# Designing a minibinder for a Strongyloidea fibronectin type-III domain

An exposed β-strand poses a particular chemical problem. Its backbone amides and carbonyls already hydrogen-bond to water, so a binder must replace those bonds in good geometry while also accommodating the side chains around them. Here the strand belonged to a fibronectin type-III domain-containing protein from Strongyloidea, at a site that mixed charged, polar and hydrophobic groups. The sequence may represent just one domain of that protein.

Target sequence: MDLLEFKIEKDQKLPDSQLIVKLPYTHPSYDQFIAKVVDISSTIDPSIRDVNRTFLSSADGSGTIRIHTLQPGHKYSISIVGRKGENSSVIKEELVVMDPRVPEFTTQNSDITMHNITLRAVKNEKFLQDSFLIEYRQLEPEQSYPVLEVLDIPEQKNLEVYLGNLNPGRDYSVQVVAVKTGLKSRPWSTTLSTSQ

The starting binder had 90 residues: GMRIRRRLSGDRYEAEFDGHLVIYYVKDGELTFETLIVADDDEPQVEILSATFKIDEDEELDEEVIERYLRRFLEEAEEIIEEARREREQ

Structure prediction before any mutation:
């Protein structure tokens, strides 16, 4: 009777790039546990059919397999395999979409006027996202603006976000998250001031 | 250049290229490479990178062609190693 369940969880600190496979206690039927990882969001290269990453750990009760260096916003097929000598069997298969990762934004002095702020970022070509959500608000007196959604254009490496209709000489709190299939990144956050 | 070190069971070959040790084989008209990746000296787990390439039906797999695919495979391996290093520093 094998009612113990293998768990595949996103890393708490790096939910956009790491998974933790929680293994049950030592299982006498296996010498080794294997996590086979296939990126099913990979770009089309006609010469490559698939790329596999295999992570191996002893079944001696070490407890975890760390699947690292995954790509933000990508979908992966994870297969957990138990091995005894040369025999193996698939224990569990699971699809996981990794959290997206928002790029770092910058703002030059010329991007800030009395009424406008432009945020700029260079996207990582390997990261996947559907859109970016921008929340911004005046700090004092408090004034909220509608959330701005910017759809991702995969072919464009440079990202520009325009915040308009701002008041002169005010401090603004700005947060940006990347979104992939409803999953949100950690925010990029800053405080910026308009010209007087 | 690529240097074949030995033949293994099941028509697999162990080869060396630029200090990397790889295993390759052909199955069902597809070329597969495998190599071990050590991302961290202190990690108890082992990682195997593998990639399978589709081969054009009229392309013969001599050592020069195989080496061309091997170069591409090793570029992926090095990128993973570099990314893993950056990830640990975060």
């Amino acid at each position: 009777m094998d009612l113990l369940e293998f768990k595949i969880e996103k890393d708490q600190k790096l939910p956009d790039s790491q998974l933790i496979v929680k293994l049950p206690y030592t299982h006498p039927s296996y010498d080794q546990f294997i996590a086979k990882v296939v990126d099913i969001s990979s770009t089309i290269d006609p010469s490559i059919r698939d790329v596999n990453r295999t992570f191996l750990s002893s079944a001696d009760g070490s407890g975890t397999i760390r699947i690292h260096t995954l790509q933000p916003g990508h979908k992966y097929s994870i297969s957990i395999v138990g091995r005894k000598g040369e025999n193996s069997s698939v224990i569990k298969e699971e699809l996981v979409v990794m959290d997206p990762r928002v790029p770092e934004f910058t703002t030059q002095n010329s991007d800030i006027t009395m009424h406008n702020i432009t945020l700029r970022a260079v996207k990582n070509e390997k990261f996947l996202q559907d859109s970016f959500l921008i929340e911004y608000r005046q700090l004092e007196p408090e004034q909220s603006y509608p959330v701005l959604e910017v759809l991702d254009i995969p072919e464009q490496k440079n990202l520009e976000v325009y915040l308009g209709n701002l008041n002169p000489g005010r401090d603004y709190s700005v947060q940006v998250v990347a979104v992939k299939t409803g999953l949100k990144s950690r925010p990029w956050s800053t405080t910026l001031s308009t010209s007087q | 250049g690529m240097r074949i070190r030995r033949r293994l069971s099941g028509d697999r070959y162990e080869a060396e290229f630029d200090g990397h040790l790889v295993i390759y084989y052909v199955k069902d008209g597809e070329l597969t490479f495998e190599t071990l990746i050590v991302a961290d000296d202190d990690e108890p787990q082992v990682e195997i990178l593998s990639a399978t390439f589709k081969i054009d039906e009229d392309e013969e797999l001599d050592e020069e062609v195989i080496e061309r695919y091997l170069r591409r495979f090793l570029e992926e391996a090095e990128e993973i190693i570099e990314e893993a290093r950056r990830e640990r520093e975060q």

All structures and binding outcomes below were computational predictions, unsupported by experiment.

In the starting model, the binder's fifth strand paired with the target backbone between Ser47 and Leu56. The binder's helix lay alongside, with Arg72 and Glu79 forming salt bridges to target Asp45 and Lys126. Near the helix's end, binder Glu87 hydrogen-bonded to target Ser17, Gln18 and Thr69. Each mutant was built from the best design so far, the incumbent, and compared with it.

## 1. p.Ile48Val and p.Glu87Arg

Set against the incumbent, the mutant with p.Ile48Val and p.Glu87Arg was predicted to be about equivalent. On the pairing strand, the shorter Val48 kept the backbone bond to target Thr54 but no longer reached Leu56. Arg87 gave up the glutamate's hydrogen bonds and lay against target His68, near the like charge of Arg66. New contacts elsewhere, including a hydrogen bond from binder Glu79 to target Gln71, may have offset these losses. The starting design remained the incumbent.

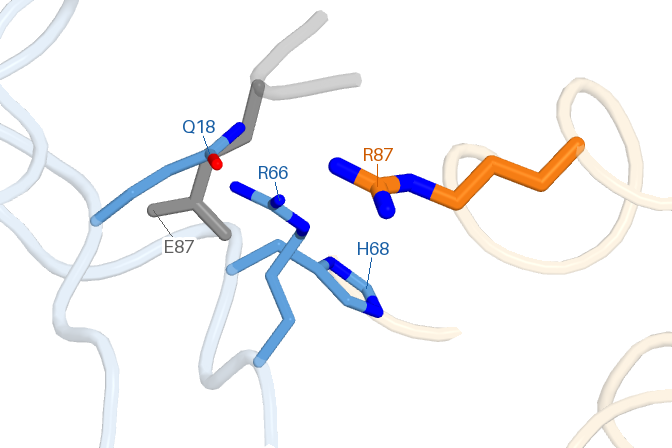
The p.Glu87Arg edit near target Gln18, Arg66 and His68, with the old binder laid onto the new pose; the old side chain is gray, the new one orange and the target residues blue. These views use one predicted model apiece and draw its polar contacts as dashes; a bond that most other predictions lack is treated as absent in the text.

## 2. p.Ala51Val

Here p.Ala51Val raised predicted binding by a large margin. Binder Ala51, in the pairing strand, had only grazed target Asp50 and Val51, whereas the valine nestled against the target's Ile48 and Val51. Its extra methyl groups probably covered hydrophobic surface that alanine could not reach, and β-branched residues also suit strand geometry. Because the edit came alone, the gain could be assigned to it. This mutant became the incumbent.

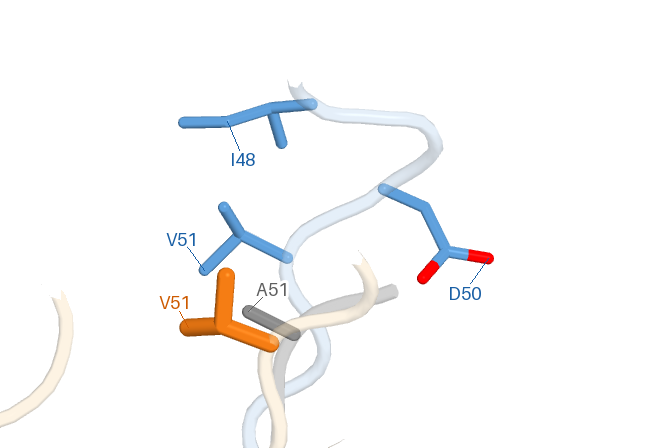
The binder's p.Ala51Val edit beside target Ile48, Asp50 and Val51.

## 3. p.Glu87Leu and p.Gln90Lys

Incorporating p.Glu87Leu and p.Gln90Lys left predicted affinity about the same. Leucine has no polar side-chain atoms, and it exchanged the bonds to target Ser17, Gln18 and Thr69 for contact with His68. At the binder's C-terminus, Lys90 lost the backbone hydrogen bond that Gln90 had made to target Lys13. New packing, including binder Glu76 on target Ile48 and Glu79 on Thr69, perhaps compensated. Neither edit was kept.

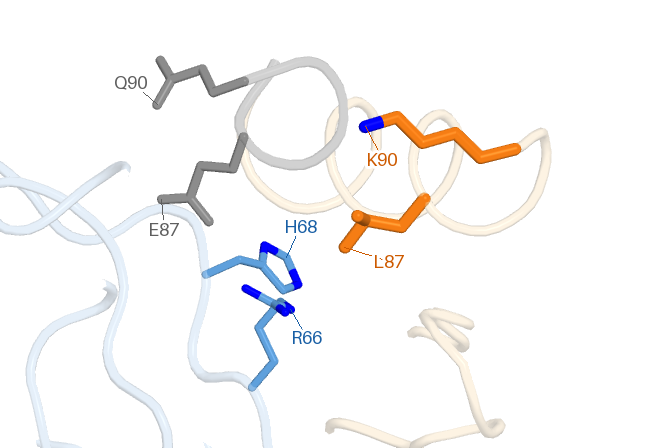
The p.Glu87Leu and p.Gln90Lys edits with target Arg66 and His68, the old binder overlaid on the new pose.

## 4. p.Ser50Thr and p.Glu75Ala

Relative to the incumbent, p.Ser50Thr with p.Glu75Ala was predicted to bind better. The contacts did not explain why. Binder Thr50 made the same backbone bond to target Asn52 as serine had, and helix position 75 had no lasting target contact before or after. Threonine favors strands and alanine favors helices, so either might have steadied the binder's fold. Both were carried into the new incumbent.

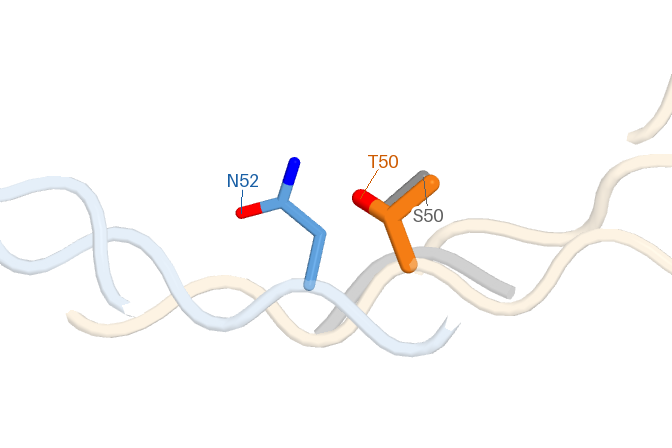
The p.Ser50Thr edit beside target Asn52.

## 5. p.Arg72His, p.Ala84Gln and p.Glu87His

Here the helix edits p.Arg72His, p.Ala84Gln and p.Glu87His lowered predicted binding. Shorter than arginine and mostly neutral, His72 lost the salt bridge to target Asp45 and the hydrogen bond to Ser47. His87 still touched target Leu14 but made none of the glutamate's hydrogen bonds. Gln84 added a hydrogen bond to target His68, which alanine had merely rested against. The polar losses plausibly outweighed that addition, although no single edit could be blamed. The incumbent stayed.

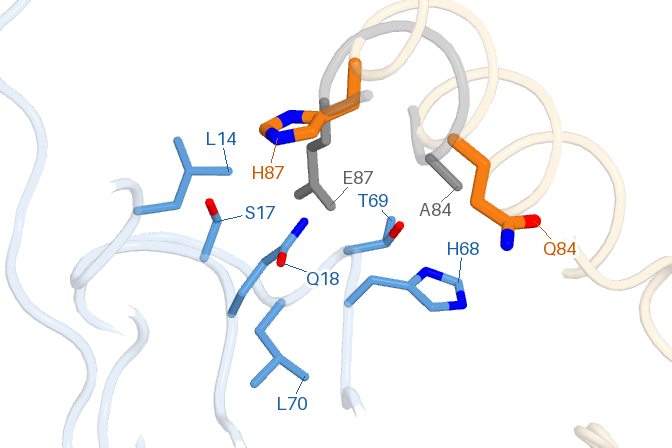
The p.Glu87His and p.Ala84Gln edits among target Leu14, Ser17, Gln18, His68, Thr69 and Leu70.

## 6. p.Val46Ala, p.Ala84Met and p.Glu87Arg

Incorporating p.Val46Ala, p.Ala84Met and p.Glu87Arg sharply reduced predicted affinity, and the mutant was discarded. Binder Ala46 preserved the backbone bond to target Leu56 but lost the side-chain packing on it. Met84 lay on target His68, as alanine had, while Arg87 only brushed Gln18 and lost the glutamate's bonds. Arg87 had been tolerated in mutant 1, so the size of this drop probably depended on the accompanying edits or the changed incumbent.

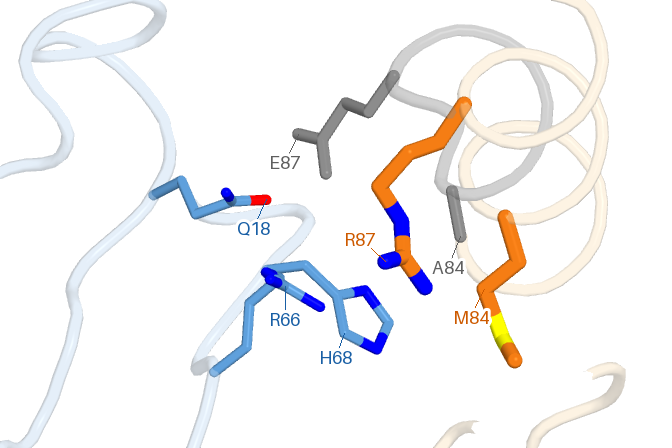
The p.Glu87Arg and p.Ala84Met edits near target Gln18, Arg66 and His68, with the old binder superposed on the new pose.

## 7. p.Glu30Lys, p.Arg72Ala and p.Ala84Glu

Compared with the incumbent, p.Glu30Lys, p.Arg72Ala and p.Ala84Glu together gave roughly equivalent predicted binding. Charge reversal at position 30, on the binder's fourth strand, removed the salt bridge to target Arg49. Ala72 lost contact with target Asp45 and Ser47, and Glu84 continued to lie against His68. The strand pairing also shifted locally, with binder Lys54 bonding to the backbone of target Ile48 instead of Ser47. The lost salt bridges therefore seemed dispensable in this combination, perhaps because water competes well for exposed charges. The incumbent was retained.

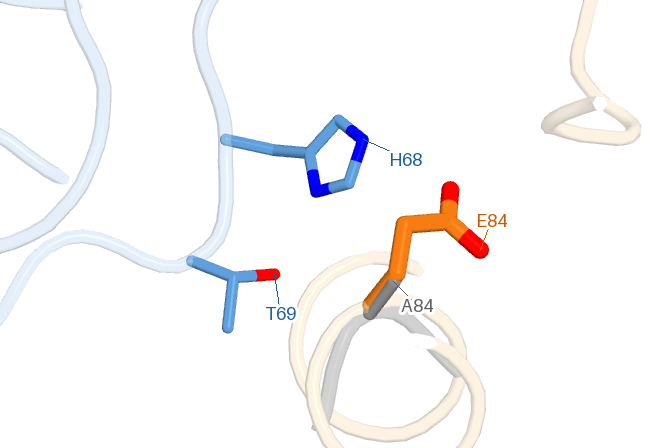
The p.Ala84Glu edit near target His68 and Thr69.

## 8. p.Glu43Asp

Here p.Glu43Asp kept predicted binding steady. Glu43, in a binder loop, had made only glancing contact with target Arg66, and the shorter aspartate had no persistent partner. The edit preserved the charge and apparently gave up little of value. It was not adopted.

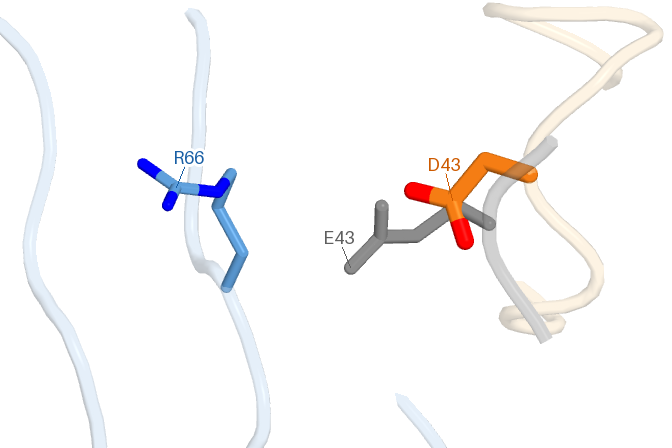
The p.Glu43Asp edit near target Arg66.

## 9. p.Gln45Trp, p.Ile80Tyr and p.Glu87Tyr

Incorporating p.Gln45Trp, p.Ile80Tyr and p.Glu87Tyr caused a large fall in predicted affinity. In the loop before the pairing strand, Trp45 lay against target Arg66 and His68 but lost the glutamine's hydrogen bond to the Arg66 backbone. On the helix, Tyr80 contacted target Arg53 and Thr69, as isoleucine had. Tyr87 left the glutamate's partners for Arg66. The rings all found surface to touch, but this apparently did not repay the lost hydrogen bonds, and their bulk may have disturbed the fit. The incumbent stood.

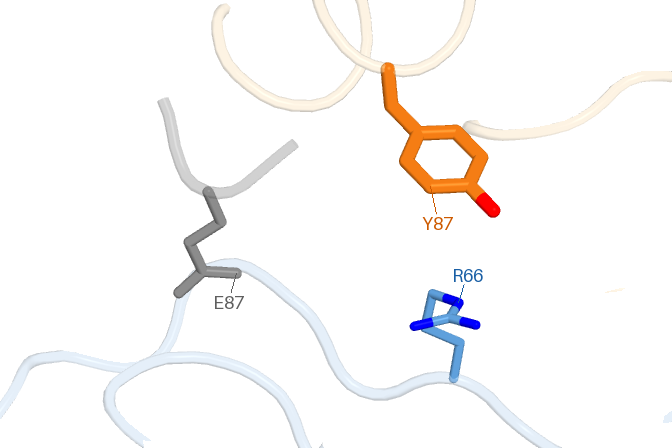
The p.Glu87Tyr edit with target Arg66, the old binder laid onto the new pose.

## 10. p.Glu83Thr

Weighed against the incumbent, p.Glu83Thr was predicted to be about equivalent. Both side chains at this helix position rested on target Thr69, although binder Glu87 lost its own packing on that residue in the mutant. The contact from position 83 evidently needed neither a long side chain nor a charge. Glu83 was retained.

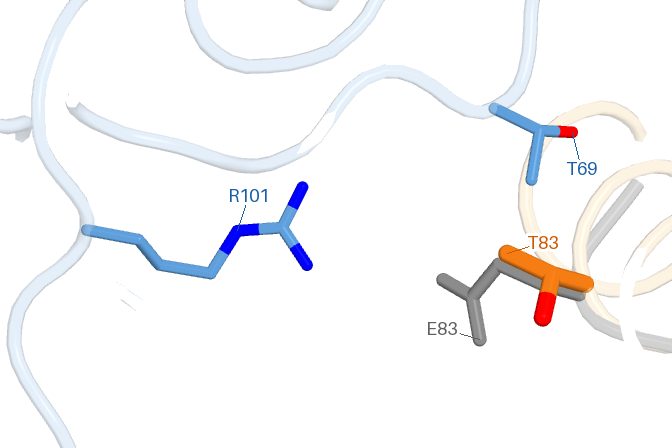
The p.Glu83Thr edit near target Thr69 and Arg101.

## 11. p.Gln45Ile and p.Glu87Ser

Here p.Gln45Ile and p.Glu87Ser weakened predicted binding. Ile45 touched target Arg66 and His68, but its hydrocarbon side chain could not hydrogen-bond to the Arg66 backbone. Next door, binder Val46 lost its backbone bond to target Leu56, suggesting that this end of the pairing had loosened. Ser87, although polar, was presumably too short to reach the glutamate's partners and made no stable contact. Either edit could have contributed, and both were dropped.

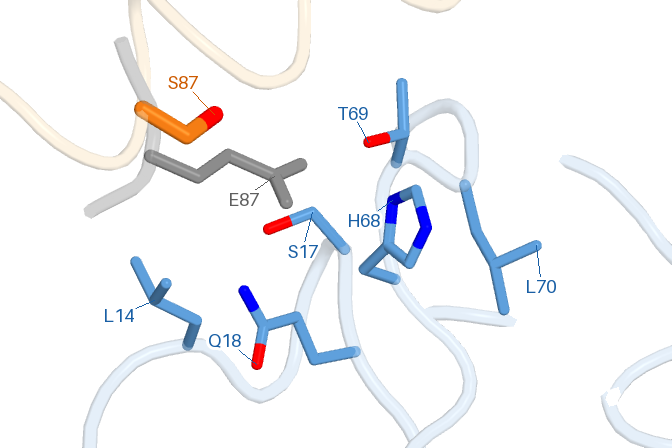
The p.Glu87Ser edit with target Leu14, Ser17, Gln18, His68, Thr69 and Leu70.

## 12. p.Val46Lys, p.Glu76Leu and p.Ile80Leu

Incorporating p.Val46Lys, p.Glu76Leu and p.Ile80Leu boosted predicted affinity. Binder Lys46 kept the backbone bond to target Leu56 without the valine's packing, so losing that packing was unlikely, by itself, to explain mutant 6. On the helix, Leu76 just reached target Ile48, where glutamate had made no consistent contact, and Leu80 maintained the packing on Arg53 and Thr69.

Elsewhere, binder Lys54 gained contact with target Ile48, and binder Glu83 formed a salt bridge with target Lys126. A small improvement in how the helix sat was one possible cause, but no edit was isolated. All three entered the new incumbent.

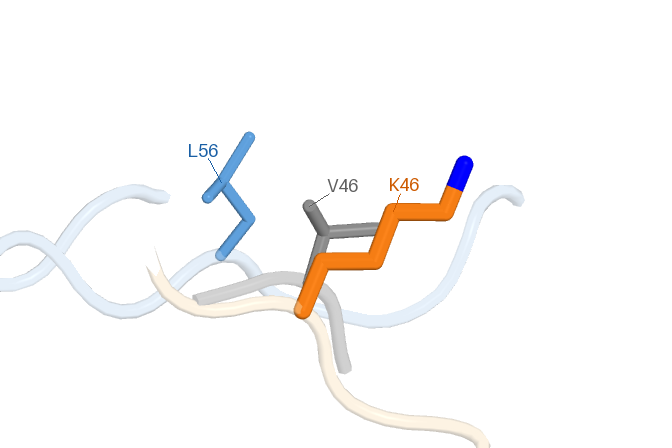
The p.Val46Lys edit beside target Leu56.

## 13. p.Ile48Thr and p.Glu87Tyr

Next to the incumbent, the mutant with p.Ile48Thr and p.Glu87Tyr was predicted to bind worse. Binder Thr48 kept its backbone bond to target Thr54 and added another hydrogen bond there, but lost the packing on Leu56. Tyr87 packed against and bonded to target Gln18, while abandoning Leu14, Ser17 and Thr69. A lone hydroxyl was probably a poor substitute for a carboxylate among several donors, and uncovering Leu56 may have added to the cost. Neither edit was carried forward.

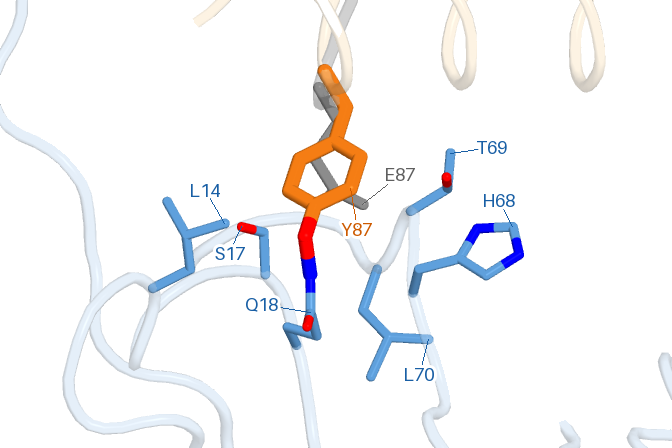
The p.Glu87Tyr edit among target Leu14, Ser17, Gln18, His68, Thr69 and Leu70.

## 14. p.His20Arg and p.Asp62Thr

Here p.His20Arg and p.Asp62Thr left predicted binding essentially unchanged. Position 20, on the binder's third strand, and position 62, in a loop, had no regular contact with the target in either form. The shift toward positive charge seemed to matter little away from the interface, and the incumbent remained.

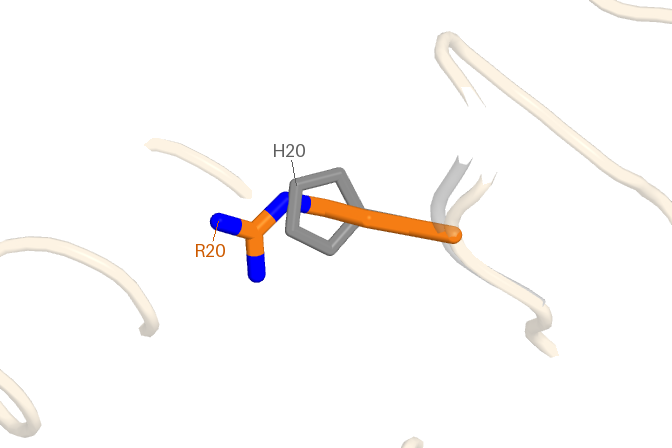
The p.His20Arg edit, with no target residue close enough to be drawn.

## 15. p.Gly10Asp, p.Leu21Ile and p.Val38Ile

Incorporating p.Gly10Asp, p.Leu21Ile and p.Val38Ile made little difference to predicted affinity. Binder positions 10 and 38 lay in loops and position 21 in the third strand, all without sustained target contact before or after. The fold apparently absorbed the changes, which were not kept.

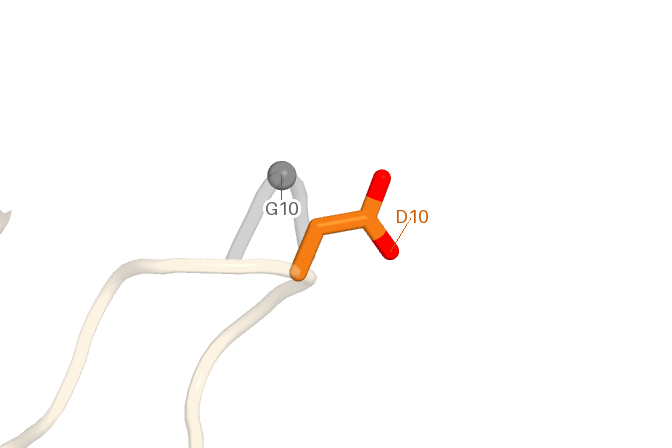
The p.Gly10Asp edit, with no target residue near enough to be shown.

## The best design

Mutant 12 was the best overall, with a confidently modelled interface and far better predicted binding than the start. It carried p.Val46Lys, p.Ser50Thr, p.Ala51Val, p.Glu75Ala, p.Glu76Leu and p.Ile80Leu.

Final sequence: GMRIRRRLSGDRYEAEFDGHLVIYYVKDGELTFETLIVADDDEPQKEILTVTFKIDEDEELDEEVIERYLRRFLALAEELIEEARREREQ

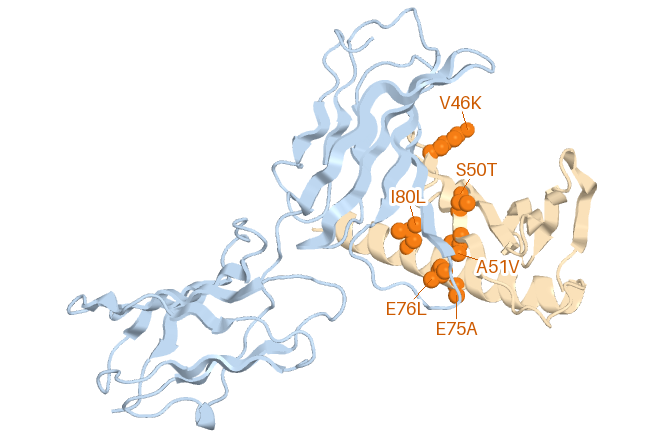
The whole final complex, with the target pale blue, the binder pale orange and the side chains that differ from the start as orange spheres.

## What the target wanted from a binder

The predictions favored a binder strand paired with the target backbone from Ser47 to Leu56, through binder positions 46, 48, 50, 52 and 54. The clearest side-chain preference was for a compact, branched hydrophobic residue at binder position 51, where valine covered target Ile48 and Val51. The best design also placed Ile48 on target Leu56, Phe53 on target Ile48, and Leu80 on target Arg53 and Thr69. Its Lys46, Thr50, Ala75, Leu76 and Leu80 were supported only in combination.

Among polar groups, the predictions favored keeping binder Gln45 for the target Arg66 backbone and Glu87 for target Ser17, Gln18 and Thr69. No mutant that replaced either was an improvement, although all carried other edits and some Glu87 replacements tied. The salt bridges from binder Glu30 and Arg72 looked more negotiable, and edits away from the interface offered no predicted gain. The main thing to avoid was trading well-placed hydrogen bonds for added bulk, especially aromatic rings at binder positions 45, 80 and 87 together.